Fitting a nanobody to a helix-turn-helix regulator

The surface this nanobody covers is built from helices and their connecting loops, with many arginines around a few greasy side chains. It belongs to a helix-turn-helix transcriptional regulator from Gemmatimonadota, shown here as what may be a single domain.

Target: MNTIVSTSRTPDVLRELGARLKTVRLRQNLRVKDLAARAGVGARTIDRMEAGYSVGTDTLVRIMRGLGRIQAFEAFIPPPEPSPYEIDRLKGKQRQRASRRPPPESGS

Starting nanobody: QVQLQESGGGLVQAGGSLRLSCAASGSISSFDSMGWYRQAPGKQREFVAISQGSYTNYAGSVKGRFTISRDNAKNTVYLQMNSLEPEDTAVYYCNVLKGPGGYWGQGTQVTVSA

A model of the two together, with the target as the first chain:
């Protein structure tokens, strides 16, 4: 496995991501067919992703879900948080925000 | 380490119902994937269903007849199997994916007689 660094080129990053995904799949004892069925994609799509070919973002999401790793996207692009300025403004208007909507339930 | 115990298999007539259970030891969150595979005699293992958070997915051959559910407080996944057909005869395996790890049960036999 190669380290991804700030100077890594896109094709090299794609190959490394494919290799890492293959390693995870194998540690999970999943055949290519198993992952394909879980993700709702063709087996050739899994082969292409693991070989470092470009795939659509919807395909990436499906494959990550198939690996049981959909939560990795929370770390990859975290939900934006209010800025310190936005937090200070909300504190100044706490009475206006006393009733809160129920938090959204966790979803897929 | 996750250990899995399937139960609920057995012999049933076509058109009947069975409910499979799979209890997992260890810490399982609602975002960990729990699911079912099956392997019929002389065939390769095939996907049946998964549950991950509020997401569920089914193989086309069982959609509408089988329902996956889970009790996260008990670390248990269920497979309600209705309108069983002889083609559903297989060993059913529970599966859990947690982080980079994949865990599999030993299986429970389901036999559907004509």
């Amino acid at each position: 496995m190669n380290t991804i660094v700030s100077t890594s080129r896109t094709p090299d990053v794609l190959r490394e991501l494919g290799a890492r995904l293959k390693t995870v799949r194998l540690r999970q004892n999943l055949r290519v067919k198993d992952l394909a069925a879980r993700a709702g994609v063709g087996a050739r799509t899994i082969d292409r992703m693991e070989a470092g070919y470009s795939v659509g973002t919807d395909t990436l999401v499906r494959i990550m879900r198939g690996l049981g790793r959909i939560q990795a996207f929370e770390a990859f692009i975290p939900p934006p948080e209010p800025s310190p300025y936005e937090i200070d403004r909300l504190k100044g208007k706490q009475r206006q925000r006393a009733s809160r909507r129920p938090p959204p339930e966790s979803g897929s | 380490q996750v250990q899995l115990q399937e139960s609920g298999g057995g012999l049933v007539q076509a058109g009947g119902s069975l409910r499979l259970s799979c209890a997992a030891s260890g810490s399982i969150s609602s975002f960990d994937s729990m699911g079912w595979y099956r392997q019929a005699p002389g065939k390769q293992r095939e996907f049946v269903a998964i549950s991950q958070g509020s997401y569920t997915n089914y193989a086309g051959s069982v959609k509408g007849r089988f329902t996956i559910s889970r009790d996260n407080a008990k670390n248990t996944v269920y497979l309600q199997m209705n309108s069983l057909e002889p083609e559903d005869t297989a060993v059913y395996y529970c599966n859990v994916l947690k982080g980079p790890g994949g865990y599999w049960g030993q299986g429970t036999q389901v036999t559907v007689s004509a």

Every structure and binding outcome here is computed, not measured. Residues are numbered sequentially along each chain, without an antibody numbering scheme. Each mutant is made from the running best, initially the starting nanobody.

1. Would asparagine in place of Tyr55, with aspartate in place of Asn95, make this binder better or worse? Result: predicted to be worse. In the starting binder, Tyr55 in CDR2 rests against the target's Arg65, and Asn95 in CDR3 hydrogen-bonds to its Arg38. Aspartate might seem a natural partner for arginine, but the mutant has no reliable pose, and either change could be responsible.

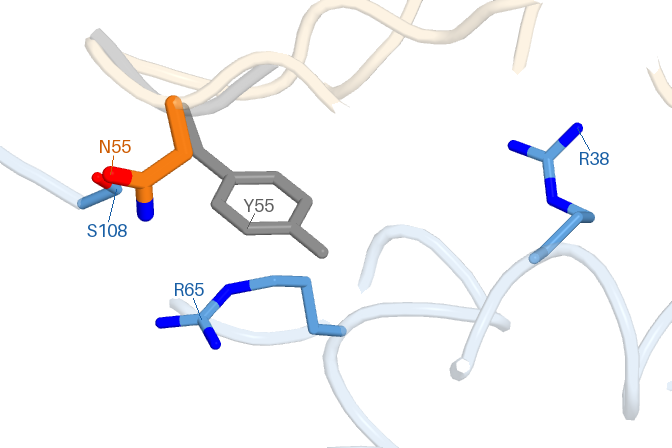
Asparagine in place of Tyr55, overlaid on the earlier pose near target Arg38 and Arg65, with the old side chain gray, the new orange and target residues blue. The close-ups each come from a single predicted structure, whose polar contacts are dashed; a bond that most other predictions lack is treated as absent in the text.

2. Would alanine in place of Ser54 and phenylalanine in place of Asn95 bind better or worse than the running best? Result: worse, by prediction, with no dependable pose. Ser54 in CDR2 has no steady contact to lose. That puts suspicion on phenylalanine, which cannot reproduce Asn95's hydrogen bond to the target's Arg38.

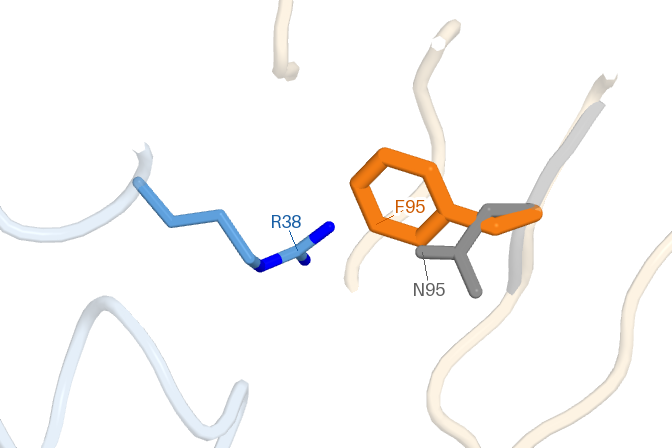
Phenylalanine in place of Asn95, overlaid on the earlier pose beside target Arg38.

3. Could leucine in place of Asn57 tighten the hold? Result: no, the modelled hold stays similar. This CDR2 asparagine only grazes the target's Ala37 and Arg38. Leucine settles against Arg38, but the extra packing brings no clear benefit, so Asn57 stays.

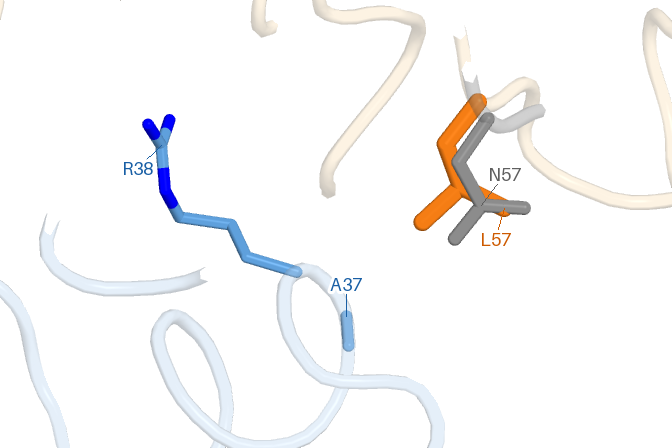
Leucine in place of Asn57, near target Ala37 and Arg38.

4. Does glutamine in place of Pro100 undermine what the running best does well? Result: no, it is predicted to build on it. The CDR3 proline merely brushes the target's Val24, Arg27 and Gln28. Glutamine, longer and polar, hydrogen-bonds to Arg27, which plausibly explains the gain. Gln100 is carried forward.

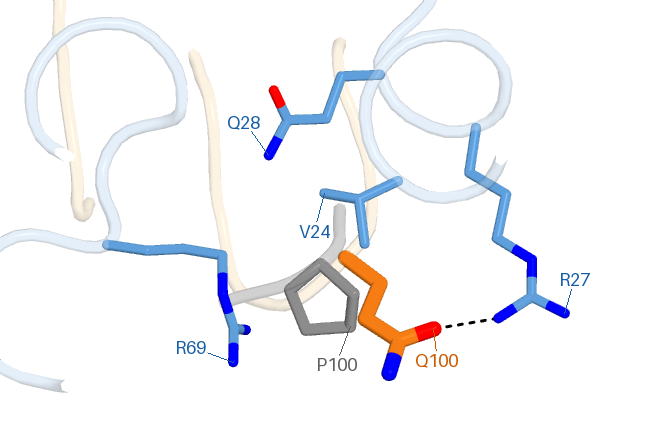
Glutamine in place of Pro100, among target Val24, Arg27, Gln28 and Arg69.

5. Is the mutant with alanine in place of Ile50 and leucine in place of Gly101 a stronger or weaker binder? Result: stronger in the model, and both changes stay. Ala50 in CDR2 still meets the target's Arg38, while Leu101 in CDR3, like glycine, only skims its Arg27 and Gln28. The shifts lie elsewhere. The binder's Gln52 moves from target Arg65 to Gly68 and Ile70, its Tyr37 trades packing on Arg38 for a hydrogen bond to Asp34's backbone, and its Gly102 loses a bond to Asn29. The interface seems to resettle, though neither change can take sole credit.

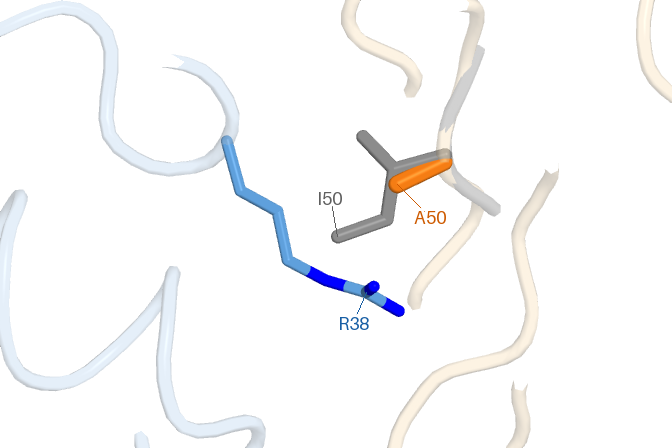
Alanine in place of Ile50, beside target Arg38.

6. Is it true that threonine in place of Asp32, with phenylalanine in place of Leu97, binds more poorly? Result: no, predicted binding is stronger, and both are kept. Phe97 in CDR3 retains leucine's contacts with the target's Gln28, Arg38 and Leu67 and also reaches Leu30, suggesting that the larger ring fills this partly greasy patch better. Thr32 in CDR1 gives up aspartate's contact with target Gly68. The binder's Phe31 and Leu101 now lean on target Gln71 and Arg27 respectively, while its Gln52 leaves Ile70 and its Gly99 loses a bond to Gln28. The two changes' contributions cannot be separated.

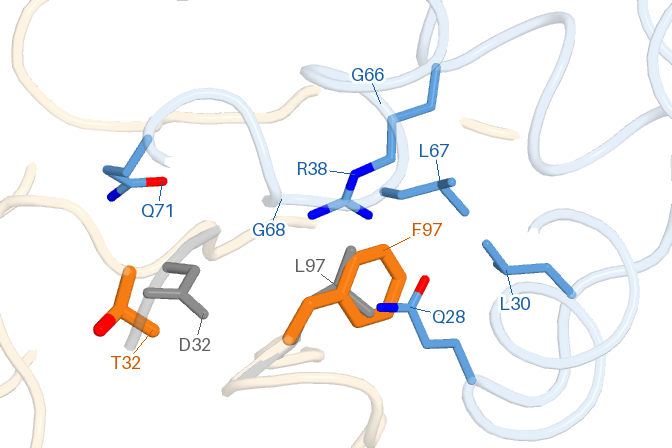
Phenylalanine in place of Leu97 and threonine in place of Asp32, with target Gln28, Leu30, Arg38, Leu67 and Gly68.

7. Would histidine in place of Leu101, with serine in place of Gly102, make this binder better or worse? Result: predicted to be far worse, with no trustworthy pose. Leu101 lies along the target's Arg27, and Gly102 sits lightly by its Arg27 and Gln28. Histidine may suit the arginine's hydrocarbon stem less well, or CDR3 may need glycine's flexibility.

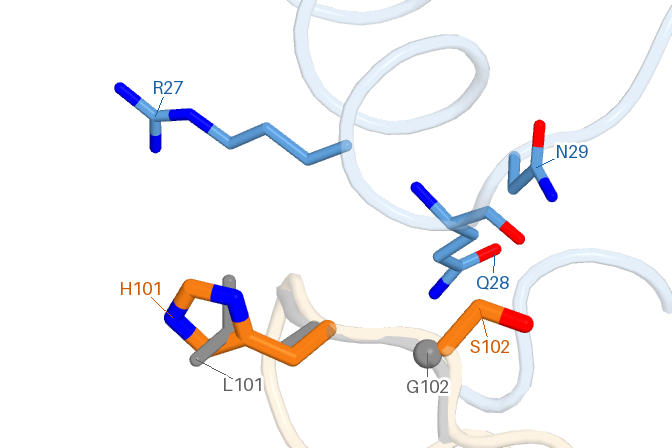
Histidine in place of Leu101 and serine in place of Gly102, overlaid on the earlier pose near target Arg27, Gln28 and Asn29.

8. Would glycine in place of Ser33 and tryptophan in place of Tyr55 bind better or worse than the running best? Result: worse, as computed. Tryptophan still rests on the target's Arg65, but glycine removes the CDR1 hydroxyl that bonds to its Arg38. The binder's Gln52 and Asn57 gain hydrogen bonds to the target backbone, yet its Phe31, Gln52 and Phe97 lose packing on target Gln71, Gly68 and Leu30 respectively. The new bonds apparently do not cover the losses.

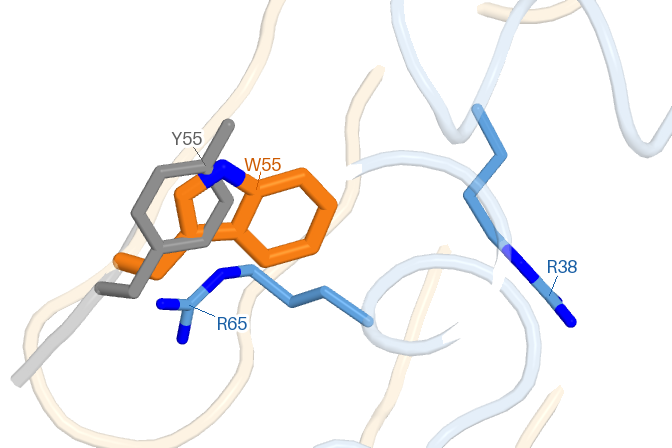
Tryptophan in place of Tyr55, near target Arg38 and Arg65.

9. Could valine in place of both Phe31 and Leu101 tighten the hold? Result: no, the predicted hold is far looser. The original side chains cover the target's Gln71 and Arg27, and the shorter valines may fall short of them. With no reliable pose, that remains a guess.

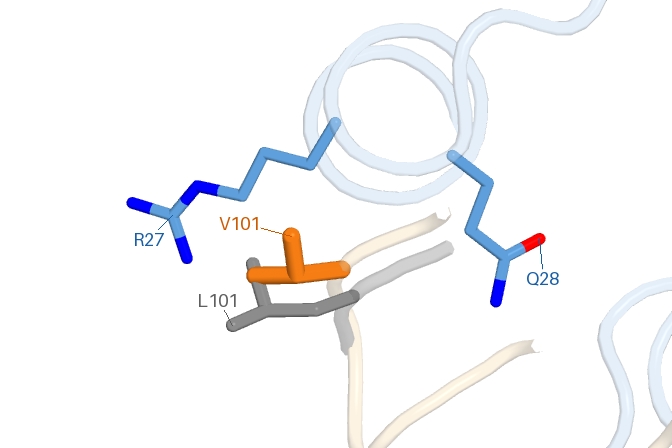
Valine in place of Leu101, near target Arg27 and Gln28.

10. Does tyrosine in place of Gly35, with histidine in place of Gln52, undermine the running best? Result: yes, severely in the prediction, and no convincing pose emerges. Gly35 in CDR1 sits just by the target's Arg38, where a bulky ring may have no room. Gln52 in CDR2 hydrogen-bonds to the backbone of target Gly68, a link histidine may not manage.

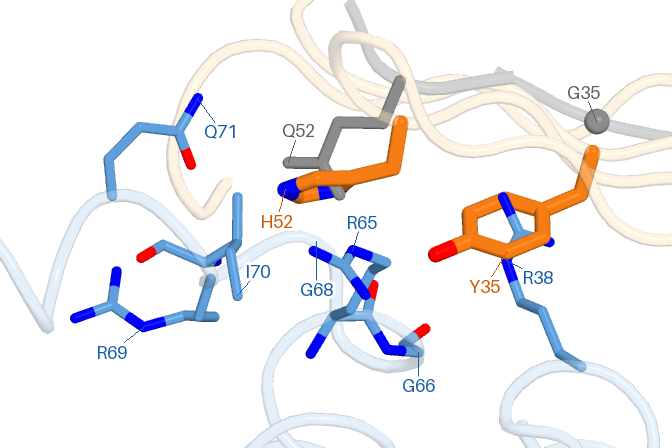
Tyrosine in place of Gly35 and histidine in place of Gln52, overlaid on the earlier pose near target Arg38, Arg65 and Gly68.

11. Is the mutant with glutamate in place of both Tyr55 and Gln100 stronger or weaker? Result: predicted to be far weaker. Glu55 still touches the target's Arg65, and Glu100 keeps glutamine's packing on target Val24 while forming a salt bridge with Arg27. These contacts do not explain the drop. Losing tyrosine's ring, or stripping water from two new charges, may cost more than the bridge returns.

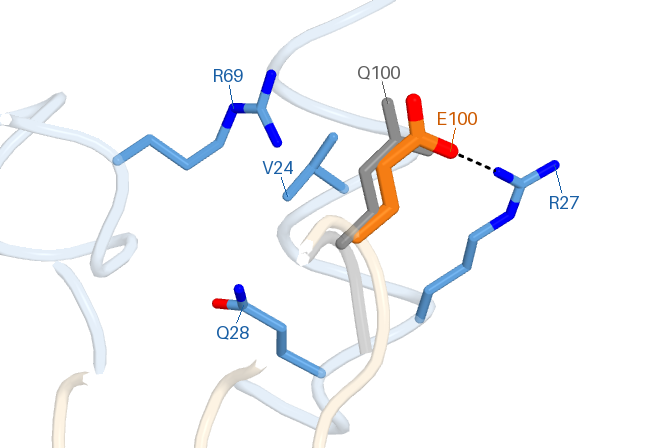
Glutamate in place of Gln100, among target Val24, Arg27, Gln28 and Arg69.

12. Is it true that serine in place of Phe31, with proline in place of Phe97, binds more poorly? Result: yes, far more poorly by prediction, without a credible pose. The mutant loses the ring on the target's Gln71 and the ring spanning its Gln28, Leu30, Arg38 and Leu67. Proline may also distort the base of CDR3.

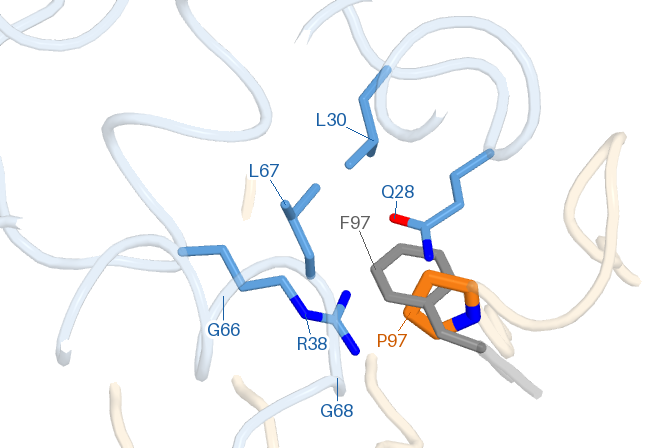
Proline in place of Phe97, overlaid on the earlier pose by target Gln28, Leu30, Arg38 and Leu67.

13. Would proline in place of Ser33, with leucine in place of Tyr55, make this binder better or worse? Result: predicted to be far worse, and the pose is unresolved. Proline has no hydroxyl for the target's Arg38, and leucine offers no aromatic face to its Arg65. Either loss could matter.

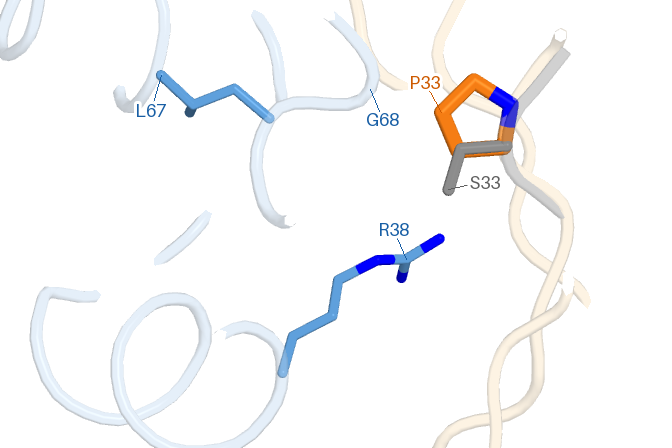
Proline in place of Ser33, overlaid on the earlier pose near target Arg38, Leu67 and Gly68.

14. Would serine in place of Thr32 bind better or worse than the running best? Result: neither, the prediction is about the same. Neither side chain touches the target steadily, so the missing methyl group probably matters little. Thr32 stays.

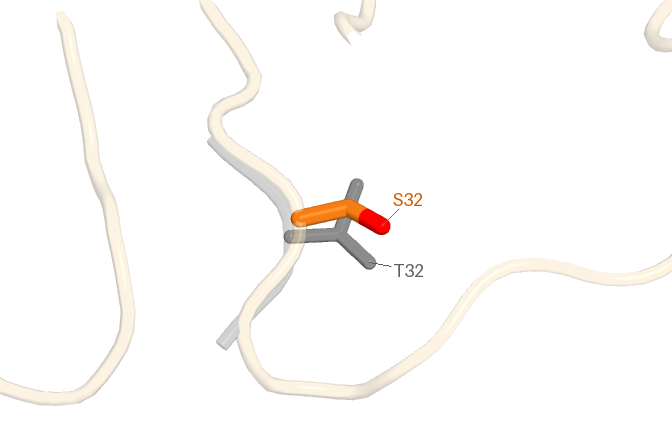
Serine in place of Thr32, with no target residue close enough to draw.

15. Could aspartate in place of Met34, with glutamate in place of Tyr55, tighten the hold? Result: no, the modelled hold is far looser. Glu55 forms a salt bridge with the target's Arg65, and the binder's Thr32 bonds to the backbone of target Gly68, but its Phe31 leaves Gln71. The binder's position 34, in CDR1, scarcely meets target Arg38 before or after. This methionine usually points into a nanobody's core, so a charge there may unsettle the fold.

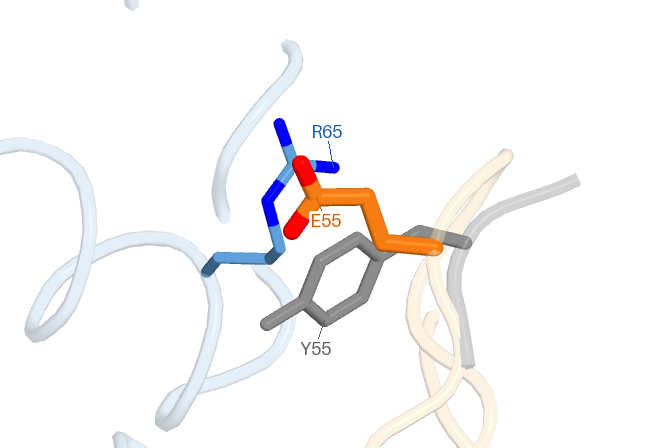
Glutamate in place of Tyr55, beside target Arg65.

16. Does threonine in place of Ser33 undermine the running best? Result: yes, the prediction is far worse, with no dependable pose. Threonine keeps a hydroxyl that could in principle bond to the target's Arg38, and adds only a methyl group. Since this change comes alone, it suggests that the site has little room for branching.

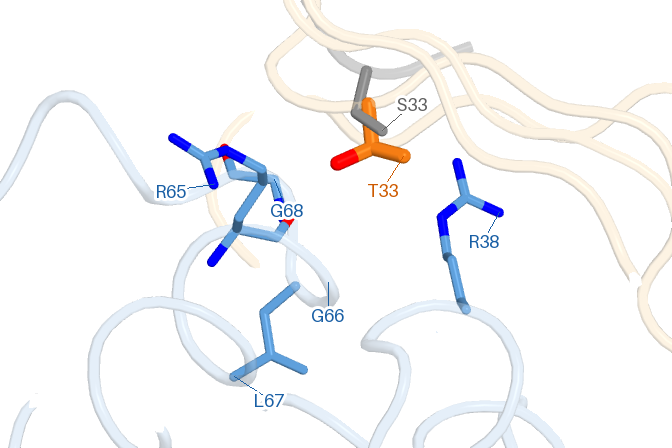
Threonine in place of Ser33, overlaid on the earlier pose near target Arg38, Leu67 and Gly68.

The best design overall is mutant 6, carrying Thr32, Ala50, Phe97, Gln100 and Leu101. It is predicted to bind far better than the start, though its modelled interface is only moderately confident.

Final nanobody: QVQLQESGGGLVQAGGSLRLSCAASGSISSFTSMGWYRQAPGKQREFVAASQGSYTNYAGSVKGRFTISRDNAKNTVYLQMNSLEPEDTAVYYCNVFKGQLGYWGQGTQVTVSA

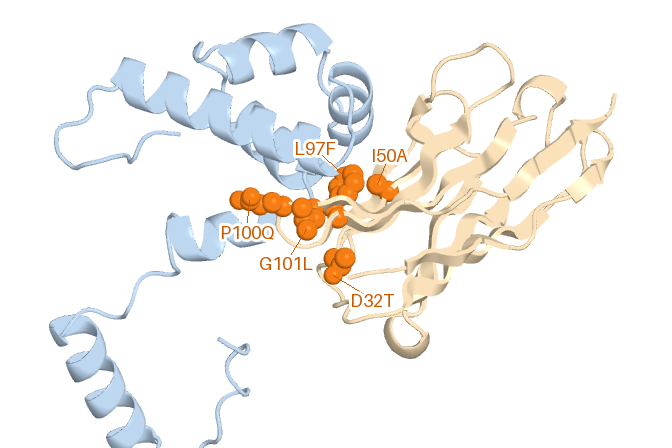
The final complex, with the target pale blue, the binder pale orange and side chains that differ from the start as orange spheres.

What does this target want? The predictions favor a close fit around its Arg38, with hydrogen bonds from the binder's Ser33 and Asn95 and packing from Phe47, Ala50 and Phe97, the last also covering target Leu30 and Leu67. They favor neutral, polar Gln100 and greasy Leu101 against target Arg27, aromatic Phe31 and Tyr55 against target Gln71 and Arg65, and Gln52 reaching the backbone of target Gly68. The binder's framework contributes too, through Tyr37 and Arg45 at target Asp34, Gln44 at Lys33, and Trp104 at Asn29 and Leu30, though none is varied here. Binder positions 32 and 57 tolerate the single changes tried.

The predictions argue against replacing Ser33, even conservatively. More tentatively, because those changes come in pairs, they disfavor shrinking the contacting aromatics, crowding Gly35, or adding acidic side chains simply because the target is rich in arginine.